# A minibinder against a bacterial molybdenum cofactor carrier

The target is a bacterial molybdenum cofactor carrier, with this sequence: MMKIISGGQTGVDRGALDAALESGISVGGWCPQGREAEDGPIAEKYPLQELPDSGYKERTLKNVQDSDATVIIYFESISGGTEKTLLYCLNEKKPYLLIDGSGITQEIASKRIRHFIDKNQISLLNVAGPRASTEIRGYEYTKQAITLAMMELMKYS

The starting design is a minibinder of 82 residues: MSDEELAEFKRKLLRLMRELNDAPPDGDPAERVKLIQELLKVLREFRAKNPEFTEEIVDFFDGLQNKYATGGDIDDPEDDDR

Backbone model:
């Protein structure tokens, strides 16, 4: 029932996908044509669809549009692709949840994500945040927060 | 911190969220970026100075995000309720 999507980039994107895969949660999302990410082509185990003739910017917008809501994980400040994700959420009038991973524990983040999902009746959740080259903390923080949130949701399903 | 100080901070968050969400979609992105940066800065500074209120402020902010994202009422009377 629950599905996690992302753009497949390193860092937060990949942490969310790995958390969902390891939790038995449906996984998807749009990635750039060529399955581009900063660590090379996105591995085939991630069931992402290539957005034709498109790069990071276009697939970011598409993932916001195709989701019920977006969780944005950041660390102290937002820039680059993470900033664009927030601007898209605002323009598309899509629900979003901002989590500062530098100030909020993964346990608190998971409770906020679970509440966000419940309050907004979310079935298809987009997860976004910085890539690993700009924020080394993003992968593990996101993986743990999403794993905890999915474990709690599955207890009640 | 006093109840008045907390209420004033919540009003500041509400003003910033309103400005951010009321900005036209095709307007200058740089202006929205400045509002985003100020919003995140004030949240970070508040949490650093008042860690015991972290959950309360986070819950309040999450509520604001939900109201504005769904096009729900931007409820000015709610500013006074607490």
């Amino acid at each position: 029932m629950m599905k996690i999507i992302s753009g497949g980039q390193t860092g937060v994107d990949r942490g969310a996908l790995d958390a969902a895969l390891e939790s038995g949660i449906s996984v998807g999302g749009w990635c750039p044509q060529g399955r581009e990410a900063e660590d090379g082509p996105i591995a085939e185990k991630y069931p992402l669809q290539e957005l034709p003739d498109s790069g990071y910017k276009e697939r970011t917008l598409k993932n916001v549009q195709d989701s019920d809501a977006t969780v944005i994980i950041y660390f102290e400040s937002i820039s680059g692709g993470t900033e664009k994700t927030l601007l898209y959420c605002l323009n598309e009038k899509k629900p979003y949840l901002l989590i500062d991973g530098s100030g909020i524990t993964q346990e608190i983040a998971s409770k906020r994500i679970r509440h966000f999902i419940d309050k907004n009746q979310i079935s298809l959740l987009n997860v976004a945040g910085p890539r690993a080259s700009t924020e080394i903390r993003g992968y593990e923080y996101t993986k743990q927060a999403i794993t905890l949130a999915m474990m709690e949701l599955m207890k009640y399903s | 911190m006093s109840d008045e100080e907390l209420a004033e901070f919540k009003r500041k968050l509400l003003r910033l969220m309103r400005e951010l969400n009321d900005a036209p979609p095709d307007g200058d992105p740089a202006e929205r970026v400045k509002l985003i940066q100020e919003l995140l800065k004030v949240l970070r500074e508040f949490r650093a100075k008042n860690p015991e209120f972290t959950e309360e402020i986070v819950d309040f902010f999450d509520g604001l995000q939900n109201k504005y994202a769904t096009g729900g009422d931007i409820d000015d009377p709610e500013d006074d309720d607490r």

The site on the target is built around a strand, Tyr96 to Leu98, and two helices. One helix presents Glu83, Leu86, Leu87, Leu90 and Asn91, with Tyr74, Glu76 and Ile78 nearby. The other presents Arg112, Phe116 and Asn120. In the starting model, the binder's second helix lies along the leucine-rich patch and reaches target Asp100, while its third helix covers the strand and the Arg112 side.

All structures and binding effects here are computed rather than measured, and they could be mistaken. Each variant is made by mutating the best binder so far, the incumbent, and is compared with it.

Variant 1. The binder is modified by Gln65 to Ala, and its predicted affinity falls. The glutamine, in the third helix, packs against target Tyr96 and Leu98 and hydrogen-bonds to the Leu98 backbone. Alanine has neither the reach nor the amide, and keeps no steady contact. The binder shifts, picking up some packing elsewhere but losing the hydrogen bond from its Arg32 to target Asn91. The glutamine probably helps hold it in register with the strand.

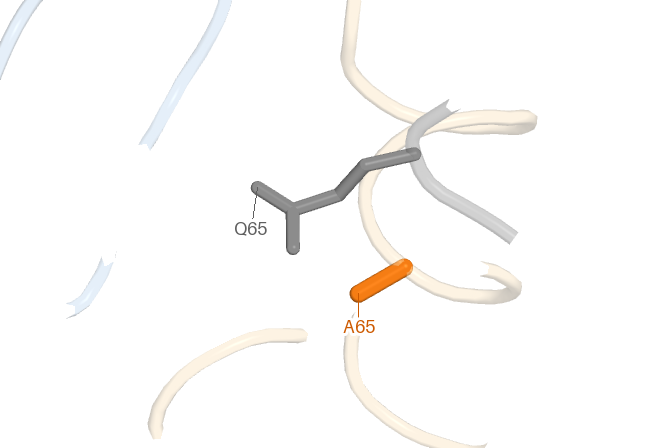
Gln65 to Ala, with the old binder overlaid on the new pose and no target residue near enough to draw; in the close-ups, old side chains are gray, new ones orange and target residues blue. In every panel, a dashed line is a polar contact in that particular model; the description keeps to bonds found in a majority of the models.

Variant 2. In the calculations, Gln65 to Glu weakens binding greatly, and no reliable pose emerges. Glutamate has nearly the shape of glutamine, but it is charged and cannot donate a hydrogen bond. Together with the alanine result, this suggests that the target strand needs a neutral amide as well as length.

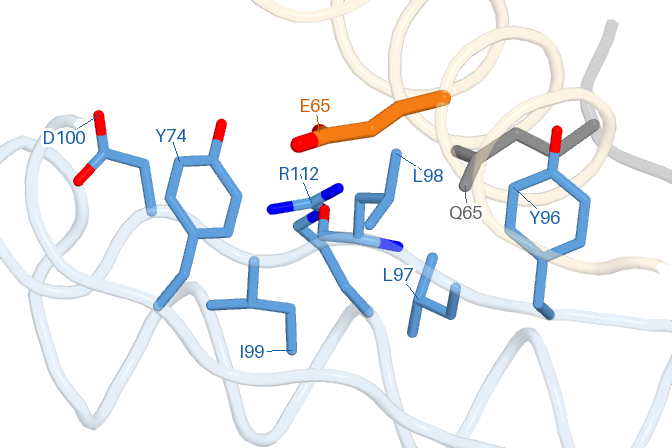
Gln65 to Glu, overlaid on the earlier design's pose, near target Tyr96, Leu98 and Arg112.

Variant 3. The binder with Gln37 to Phe and Phe61 to Arg is expected to bind far less avidly than the incumbent. Gln37, in the second helix, hydrogen-bonds to target Glu83 and the Ile78 backbone, which a phenyl ring cannot do. Phe61, in the third, rests on target Leu98, an unpromising neighbor for a charge. The model finds no convincing complex, and either mutation could be responsible.

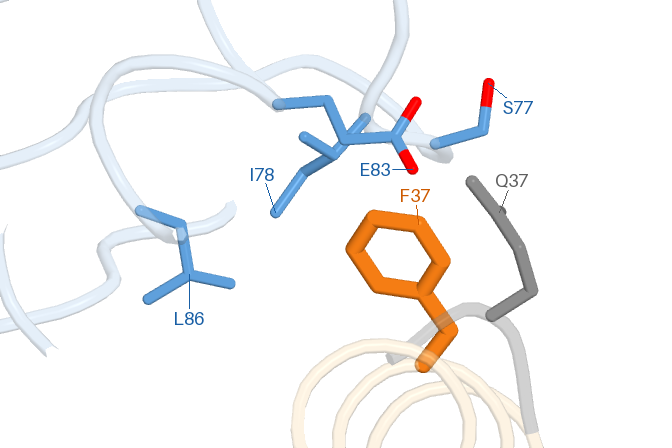
Gln37 to Phe, beside target Ser77, Ile78, Glu83 and Leu86.

Variant 4. If Ile36 is changed to Tyr, binding is predicted to weaken sharply. The isoleucine sits in the second helix against target Leu86 and Leu87. With tyrosine there is no trustworthy pose to inspect, but a large ring tipped with a hydroxyl is plausibly too much for this aliphatic patch.

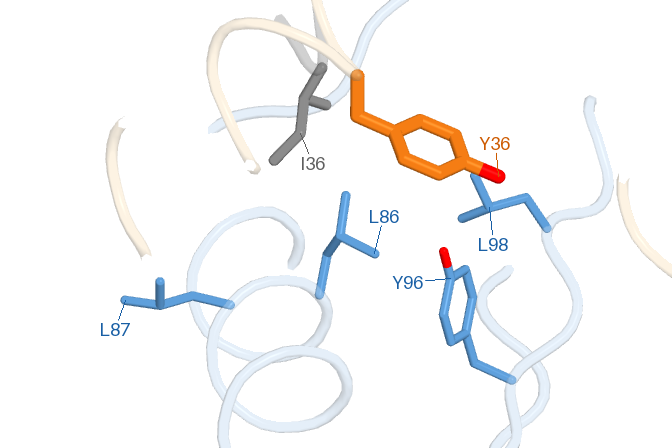
Ile36 to Tyr, among target Leu86, Leu87, Tyr96 and Leu98.

Variant 5. For Ala69 to Ser, predicted affinity is similar to the incumbent's. The alanine, in the loop after the third helix, packs on target Pro95. Serine gives that up, while binder Asn66 gains contact with target Lys119 and binder Asp62 loses it with Leu97. The proline contact seems dispensable, and the starting design stays.

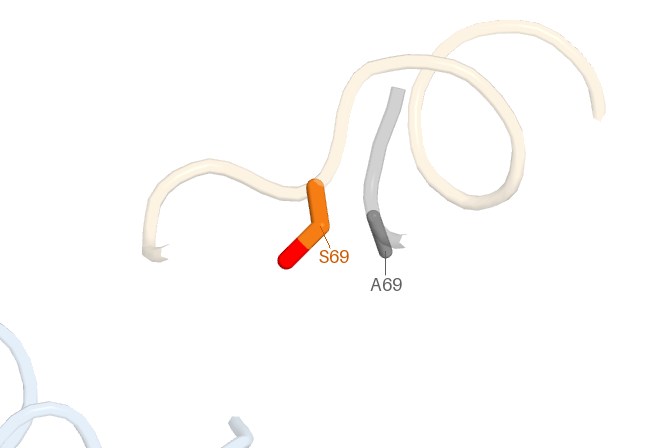
Ala69 to Ser, with the old binder overlaid on the new pose and no target residue near enough to draw.

Variant 6. With Gln65 to Ala and Asn66 to Gln, the modelled affinity drops. The bond to the target strand goes again. Asn66 had packed on target Phe116 and hydrogen-bonded to Asn120, whereas Gln66 only grazes Arg112 in a shifted pose. Binder Arg47 also loses its salt bridge to target Asp100. Since Ala65 is unfavorable alone, this says little about Gln66.

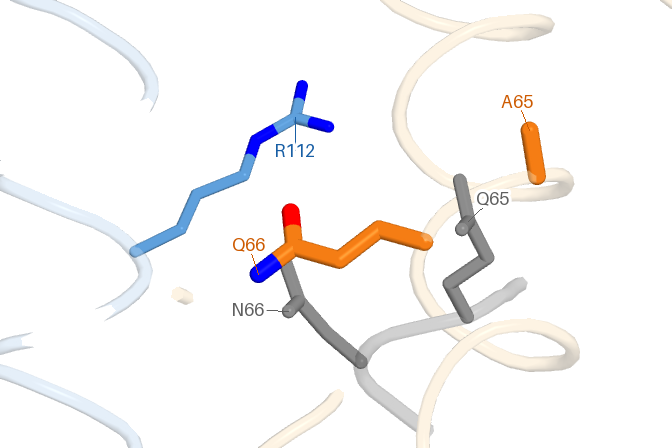
Gln65 to Ala and Asn66 to Gln, with the old binder overlaid on the new pose, near target Arg112.

Variant 7. The calculations predict much weaker binding for Asn21 to Met with Val33 to Asn. Asn21, in the first helix, only brushes target Leu90 and Tyr96, while Val33, in the second, packs against Glu83. No dependable pose results. I suspect the polar asparagine at the edge of the leucine patch, but the pair cannot be separated.

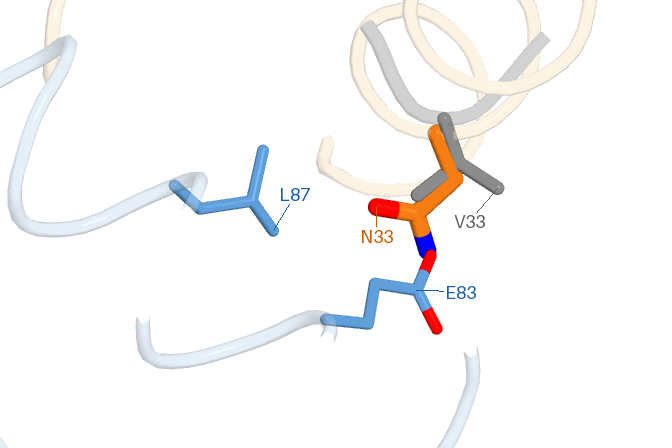
Val33 to Asn, beside target Glu83 and Leu87.

Variant 8. A binder carrying Arg32 to Gly and Arg44 to Lys should, by prediction, bind less avidly than the incumbent. Both lie in the second helix. Arg32 lays its long chain over target Leu87 and Leu90 and hydrogen-bonds to Asn91; glycine scarcely reaches Leu90 and may also loosen the helix. Arg44 packs on target Glu76 and bonds to its backbone, while lysine keeps the charge but little of the contact. Either loss could matter.

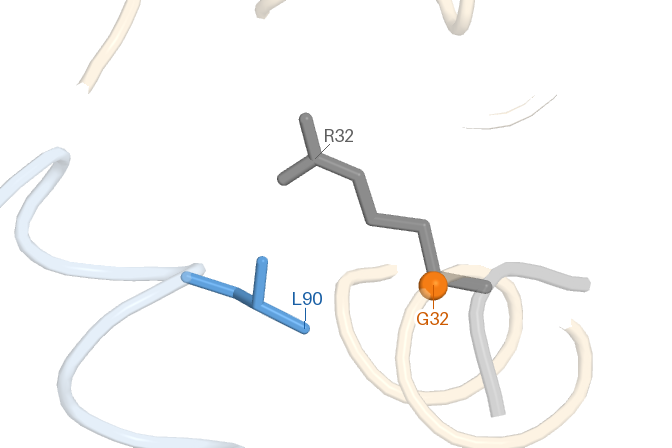
Arg32 to Gly, with the old binder overlaid on the new pose, near target Leu90.

Variant 9. If Gln65 to Ala is combined with Thr70 to Glu, binding is expected to be far weaker. Ala65 again leaves the strand, and the pose moves. In the binder's loop, Thr70 lightly touches target Pro95 and Asn120, and Glu70 is just as tentative against Tyr96, Leu97 and Phe116. These faint contacts do not explain why the pair fares worse than Ala65 alone.

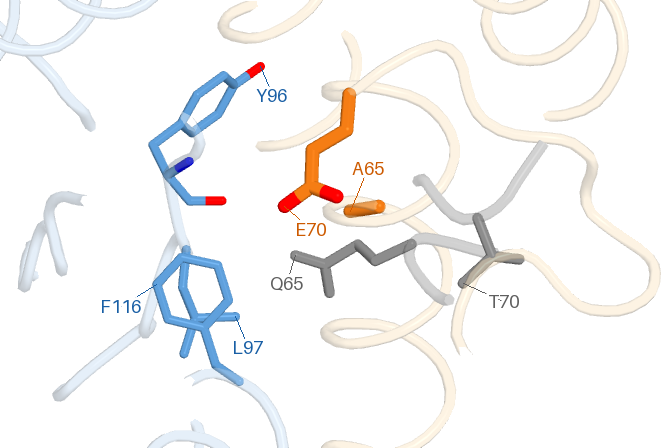
Gln65 to Ala and Thr70 to Glu, with the old binder overlaid on the new pose, near target Tyr96, Leu97 and Phe116.

Variant 10. For Val58 to Leu, predicted affinity is higher than the incumbent's. Valine, in the third helix, packs only on target Arg112. Leucine keeps that contact and extends to Ile104, so the gain probably comes from burying more nonpolar surface. Leucine is also the better helix former. This variant becomes the incumbent.

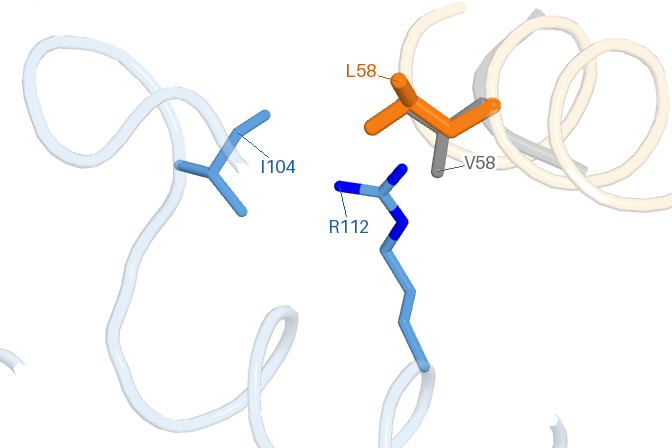
Val58 to Leu, beside target Ile104 and Arg112.

Variant 11. The next mutations are Asn66 to Gln and Ile74 to Leu, and computed affinity rises. With Gln65 present this time, Gln66 keeps the hydrogen bond to target Asn120 and packs on Lys119 in place of Phe116. Binder Asp62 and Gln65 lose their packing on target Leu97 and Leu98, respectively. Binder position 74, in the trailing loop, makes no steady contact either way, so Gln66 is the likelier contributor, though it is not isolated. Both mutations are carried forward.

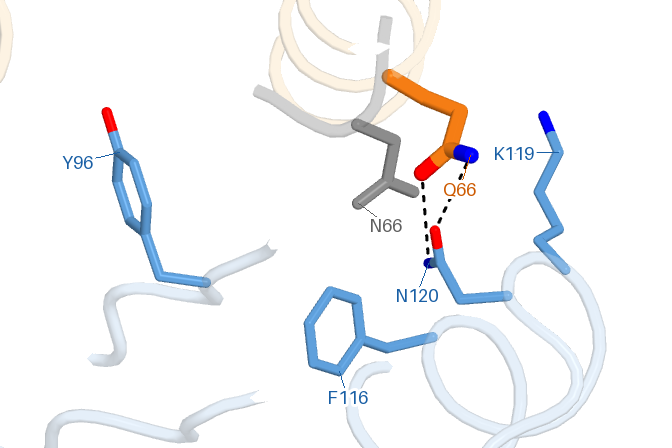
Asn66 to Gln, among target Tyr96, Phe116, Lys119 and Asn120.

Variant 12. In the model, Leu58 to Ile with Asp62 to Glu weakens binding markedly. Ile58 packs on target Gly103 and Ile104 but leaves Arg112. Glu62, one turn along, keeps the aspartate's salt bridge to Arg112 and adds packing. The binder shifts, however, and despite some new contacts it loses the salt bridge from its Glu55 to target Lys111 and the packing of its Leu40 on Leu98. Even conservative changes to branching and length can apparently upset the register here.

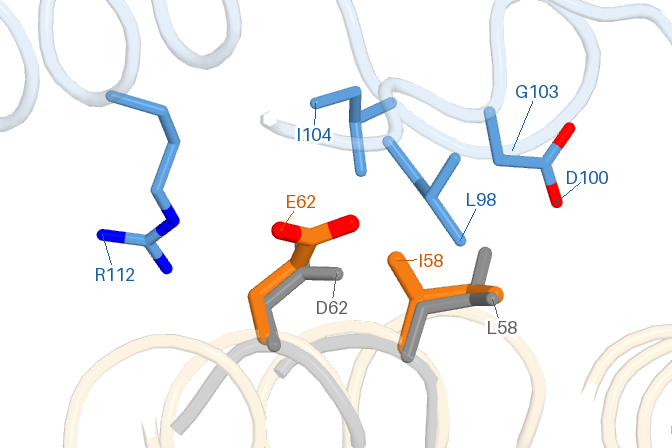
Leu58 to Ile and Asp62 to Glu, with the old binder overlaid on the new pose, near target Gly103, Ile104 and Arg112.

Variant 13. The binder with Gln37 to Lys and Arg47 to Ile is predicted to bind more avidly than the incumbent. By now Gln37 only packs on target Ile78. Lysine hydrogen-bonds to that residue's backbone and forms a salt bridge with Glu83, a natural use for a long, positive side chain. Ile47 surrenders the arginine's salt bridge to target Asp100 and its packing on Ile104, and hardly meets Gly103, while binder Arg44 gains packing on Glu76. The contacts point to Lys37, but only the pair is tested. Both are kept.

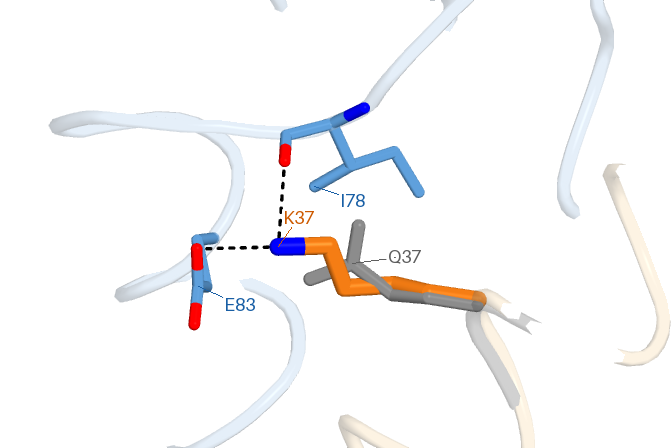
Gln37 to Lys, beside target Ile78 and Glu83.

Variant 14. If Pro29 is changed to Ile, predicted binding stays about the same. At the start of the second helix, proline packs on target Leu87 and Asn91, and isoleucine on Leu87 and Leu90. It looks like an even exchange, and Pro29 remains.

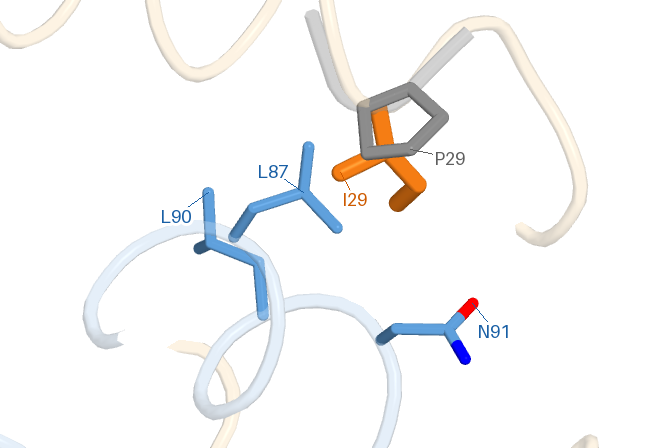
Pro29 to Ile, beside target Leu87, Leu90 and Asn91.

Variant 15. For Ala69 to His with Thr70 to Glu, computed affinity is much like the incumbent's. Neither original loop residue now has a steady contact, nor does Glu70. His69 packs on target Pro95 and Tyr96 and hydrogen-bonds to the Tyr96 backbone. But binder Gln65, whose backbone partner has become Tyr96, loses its own bond, so the gain may simply cancel. Neither mutation is kept.

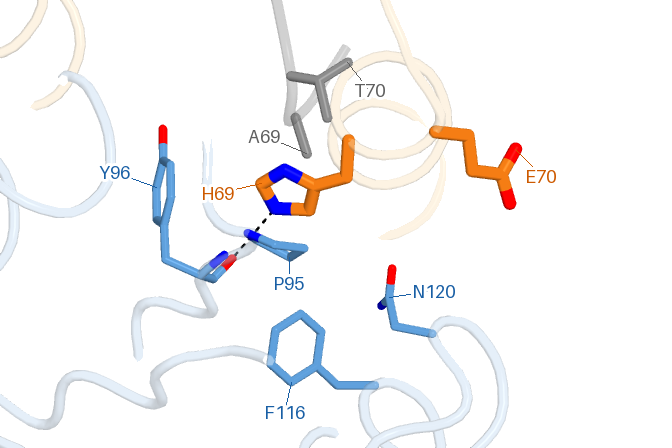
Ala69 to His and Thr70 to Glu, near target Pro95, Tyr96, Phe116 and Asn120.

Variant 16. With Arg32 to His and Leu40 to Gln, the modelled affinity holds steady. Arg32 now packs only on target Leu90, which histidine just skims. Leu40, in the middle of the second helix, packs on target Tyr74, Ile78 and Leu98; glutamine keeps Leu98 and hydrogen-bonds to Tyr74. That bond may offset the lost packing, helped by new contacts from binder Lys37 to target Ile78 and binder Asp59 to target Lys111. The incumbent stands.

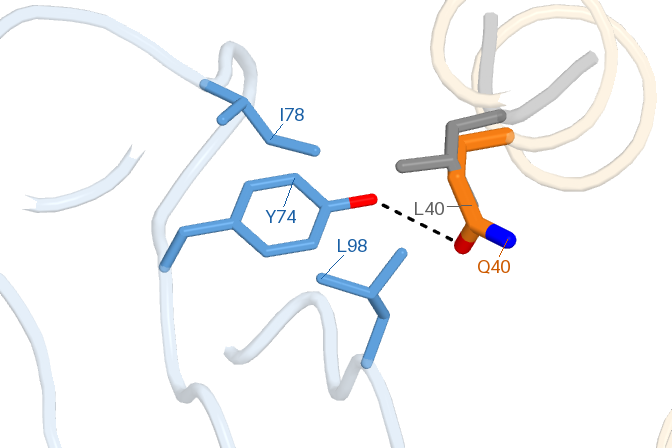
Leu40 to Gln, among target Tyr74, Ile78 and Leu98.

Variant 17. The calculations find binding essentially unchanged by Ala69 to His alone. Histidine again packs on target Pro95 and Tyr96 and takes over the backbone bond from binder Gln65. This supports the idea of a swap without profit, and implies that Glu70 does little in this background. Ala69 stays.

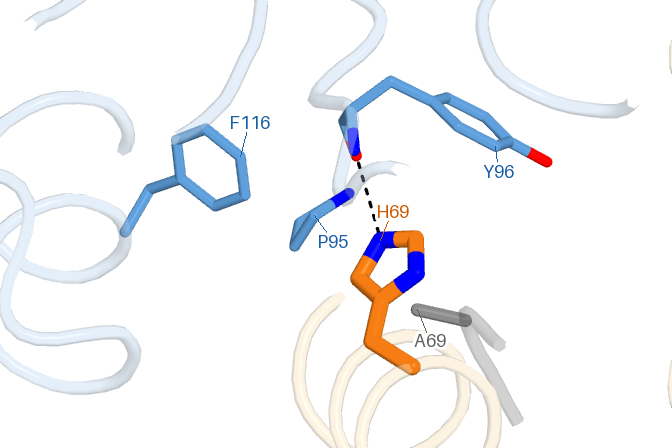
Ala69 to His, beside target Pro95, Tyr96 and Phe116.

Variant 18. A binder with Pro25 to Val and Asp62 to Tyr is expected to bind much less avidly than the incumbent. Val25, in the loop before the second helix, firms up a faint contact with target Lys93. Tyr62 packs on target Leu97, Arg112 and His115 and hydrogen-bonds to His115 and the Arg112 backbone, but forfeits the aspartate's salt bridge. The pose shifts, and although binder Asp59 takes up Arg112, binder Glu55 comes away from target Ile108 and Lys111, and Leu58 stops packing on Arg112. The ring's bulk may be displacing the third helix, though Val25 could contribute.

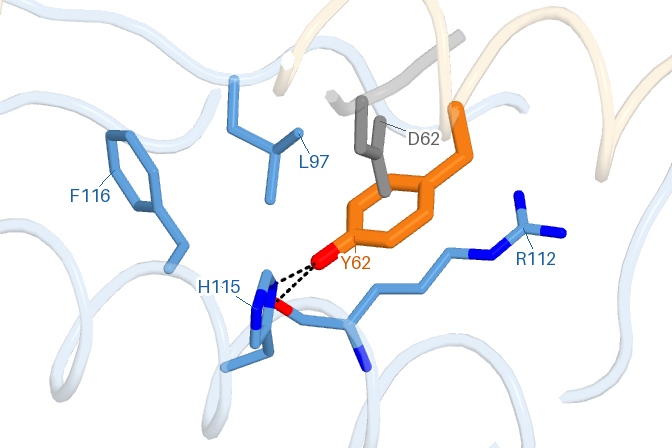
Asp62 to Tyr, with the old binder overlaid on the new pose, near target Leu97, Arg112, His115 and Phe116.

Variant 19. If Leu58 to Ala and Phe61 to Met are introduced, binding is predicted to fall steeply. Alanine loses the leucine's packing on target Ile104 and Arg112, only grazing Ile108 and Arg112. Phe61 is by now marginal against Arg112, and methionine makes no steady contact. The truncation at 58 is the likelier cause, consistent with leucine outperforming valine, although Phe61 may also support the binder's fold.

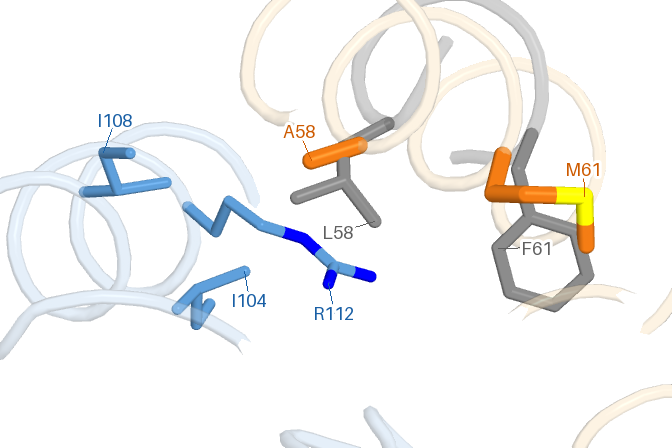
Leu58 to Ala and Phe61 to Met, near target Ile104, Ile108 and Arg112.

The best design overall is variant 13, which carries Gln37 to Lys, Arg47 to Ile, Val58 to Leu, Asn66 to Gln and Ile74 to Leu. It is predicted to bind far better than the starting design, with a confidently modelled interface.

Its sequence is: MSDEELAEFKRKLLRLMRELNDAPPDGDPAERVKLIKELLKVLREFIAKNPEFTEEILDFFDGLQQKYATGGDLDDPEDDDR

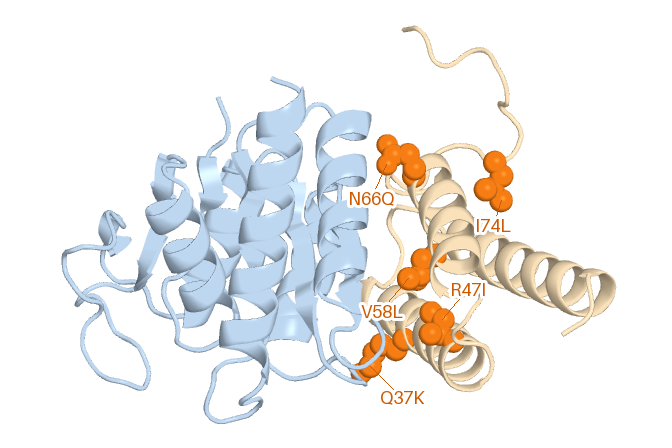
The whole final complex, with the target pale blue, the binder pale orange and the side chains that differ from the start as orange spheres.

What the predictions favor against this target is nonpolar packing with well-placed polar contacts around it. On the binder's second helix, compact aliphatic residues at 33 and 36 cover the target's Leu86, Leu87 and Leu90. Leu40 meets target Tyr74, Ile78 and Leu98, although glutamine is tolerated there alongside His32. The best model also places positive side chains opposite the target's acids, with Lys37 at Glu83 and Arg44 at Asp100.

On the third helix, the predictions favor leucine at 58, spanning target Ile104 and Arg112, and a neutral amide at 65 for the strand backbone. Binder Glu55 and Asp62 pair with target Lys111 and Arg112, and Gln66 reaches Asn120. Binder positions 29 and 69 accept the alternatives tried without predicted gain.

The clearest things to avoid are tyrosine at 36 and alanine or glutamate at 65. Shortening Leu58, enlarging Asp62, or placing asparagine at 33 or phenylalanine at 37 also looks unfavorable, though each was tested only in a pair. Extra contacts at one residue seem to count for little when they dislodge those of its neighbors.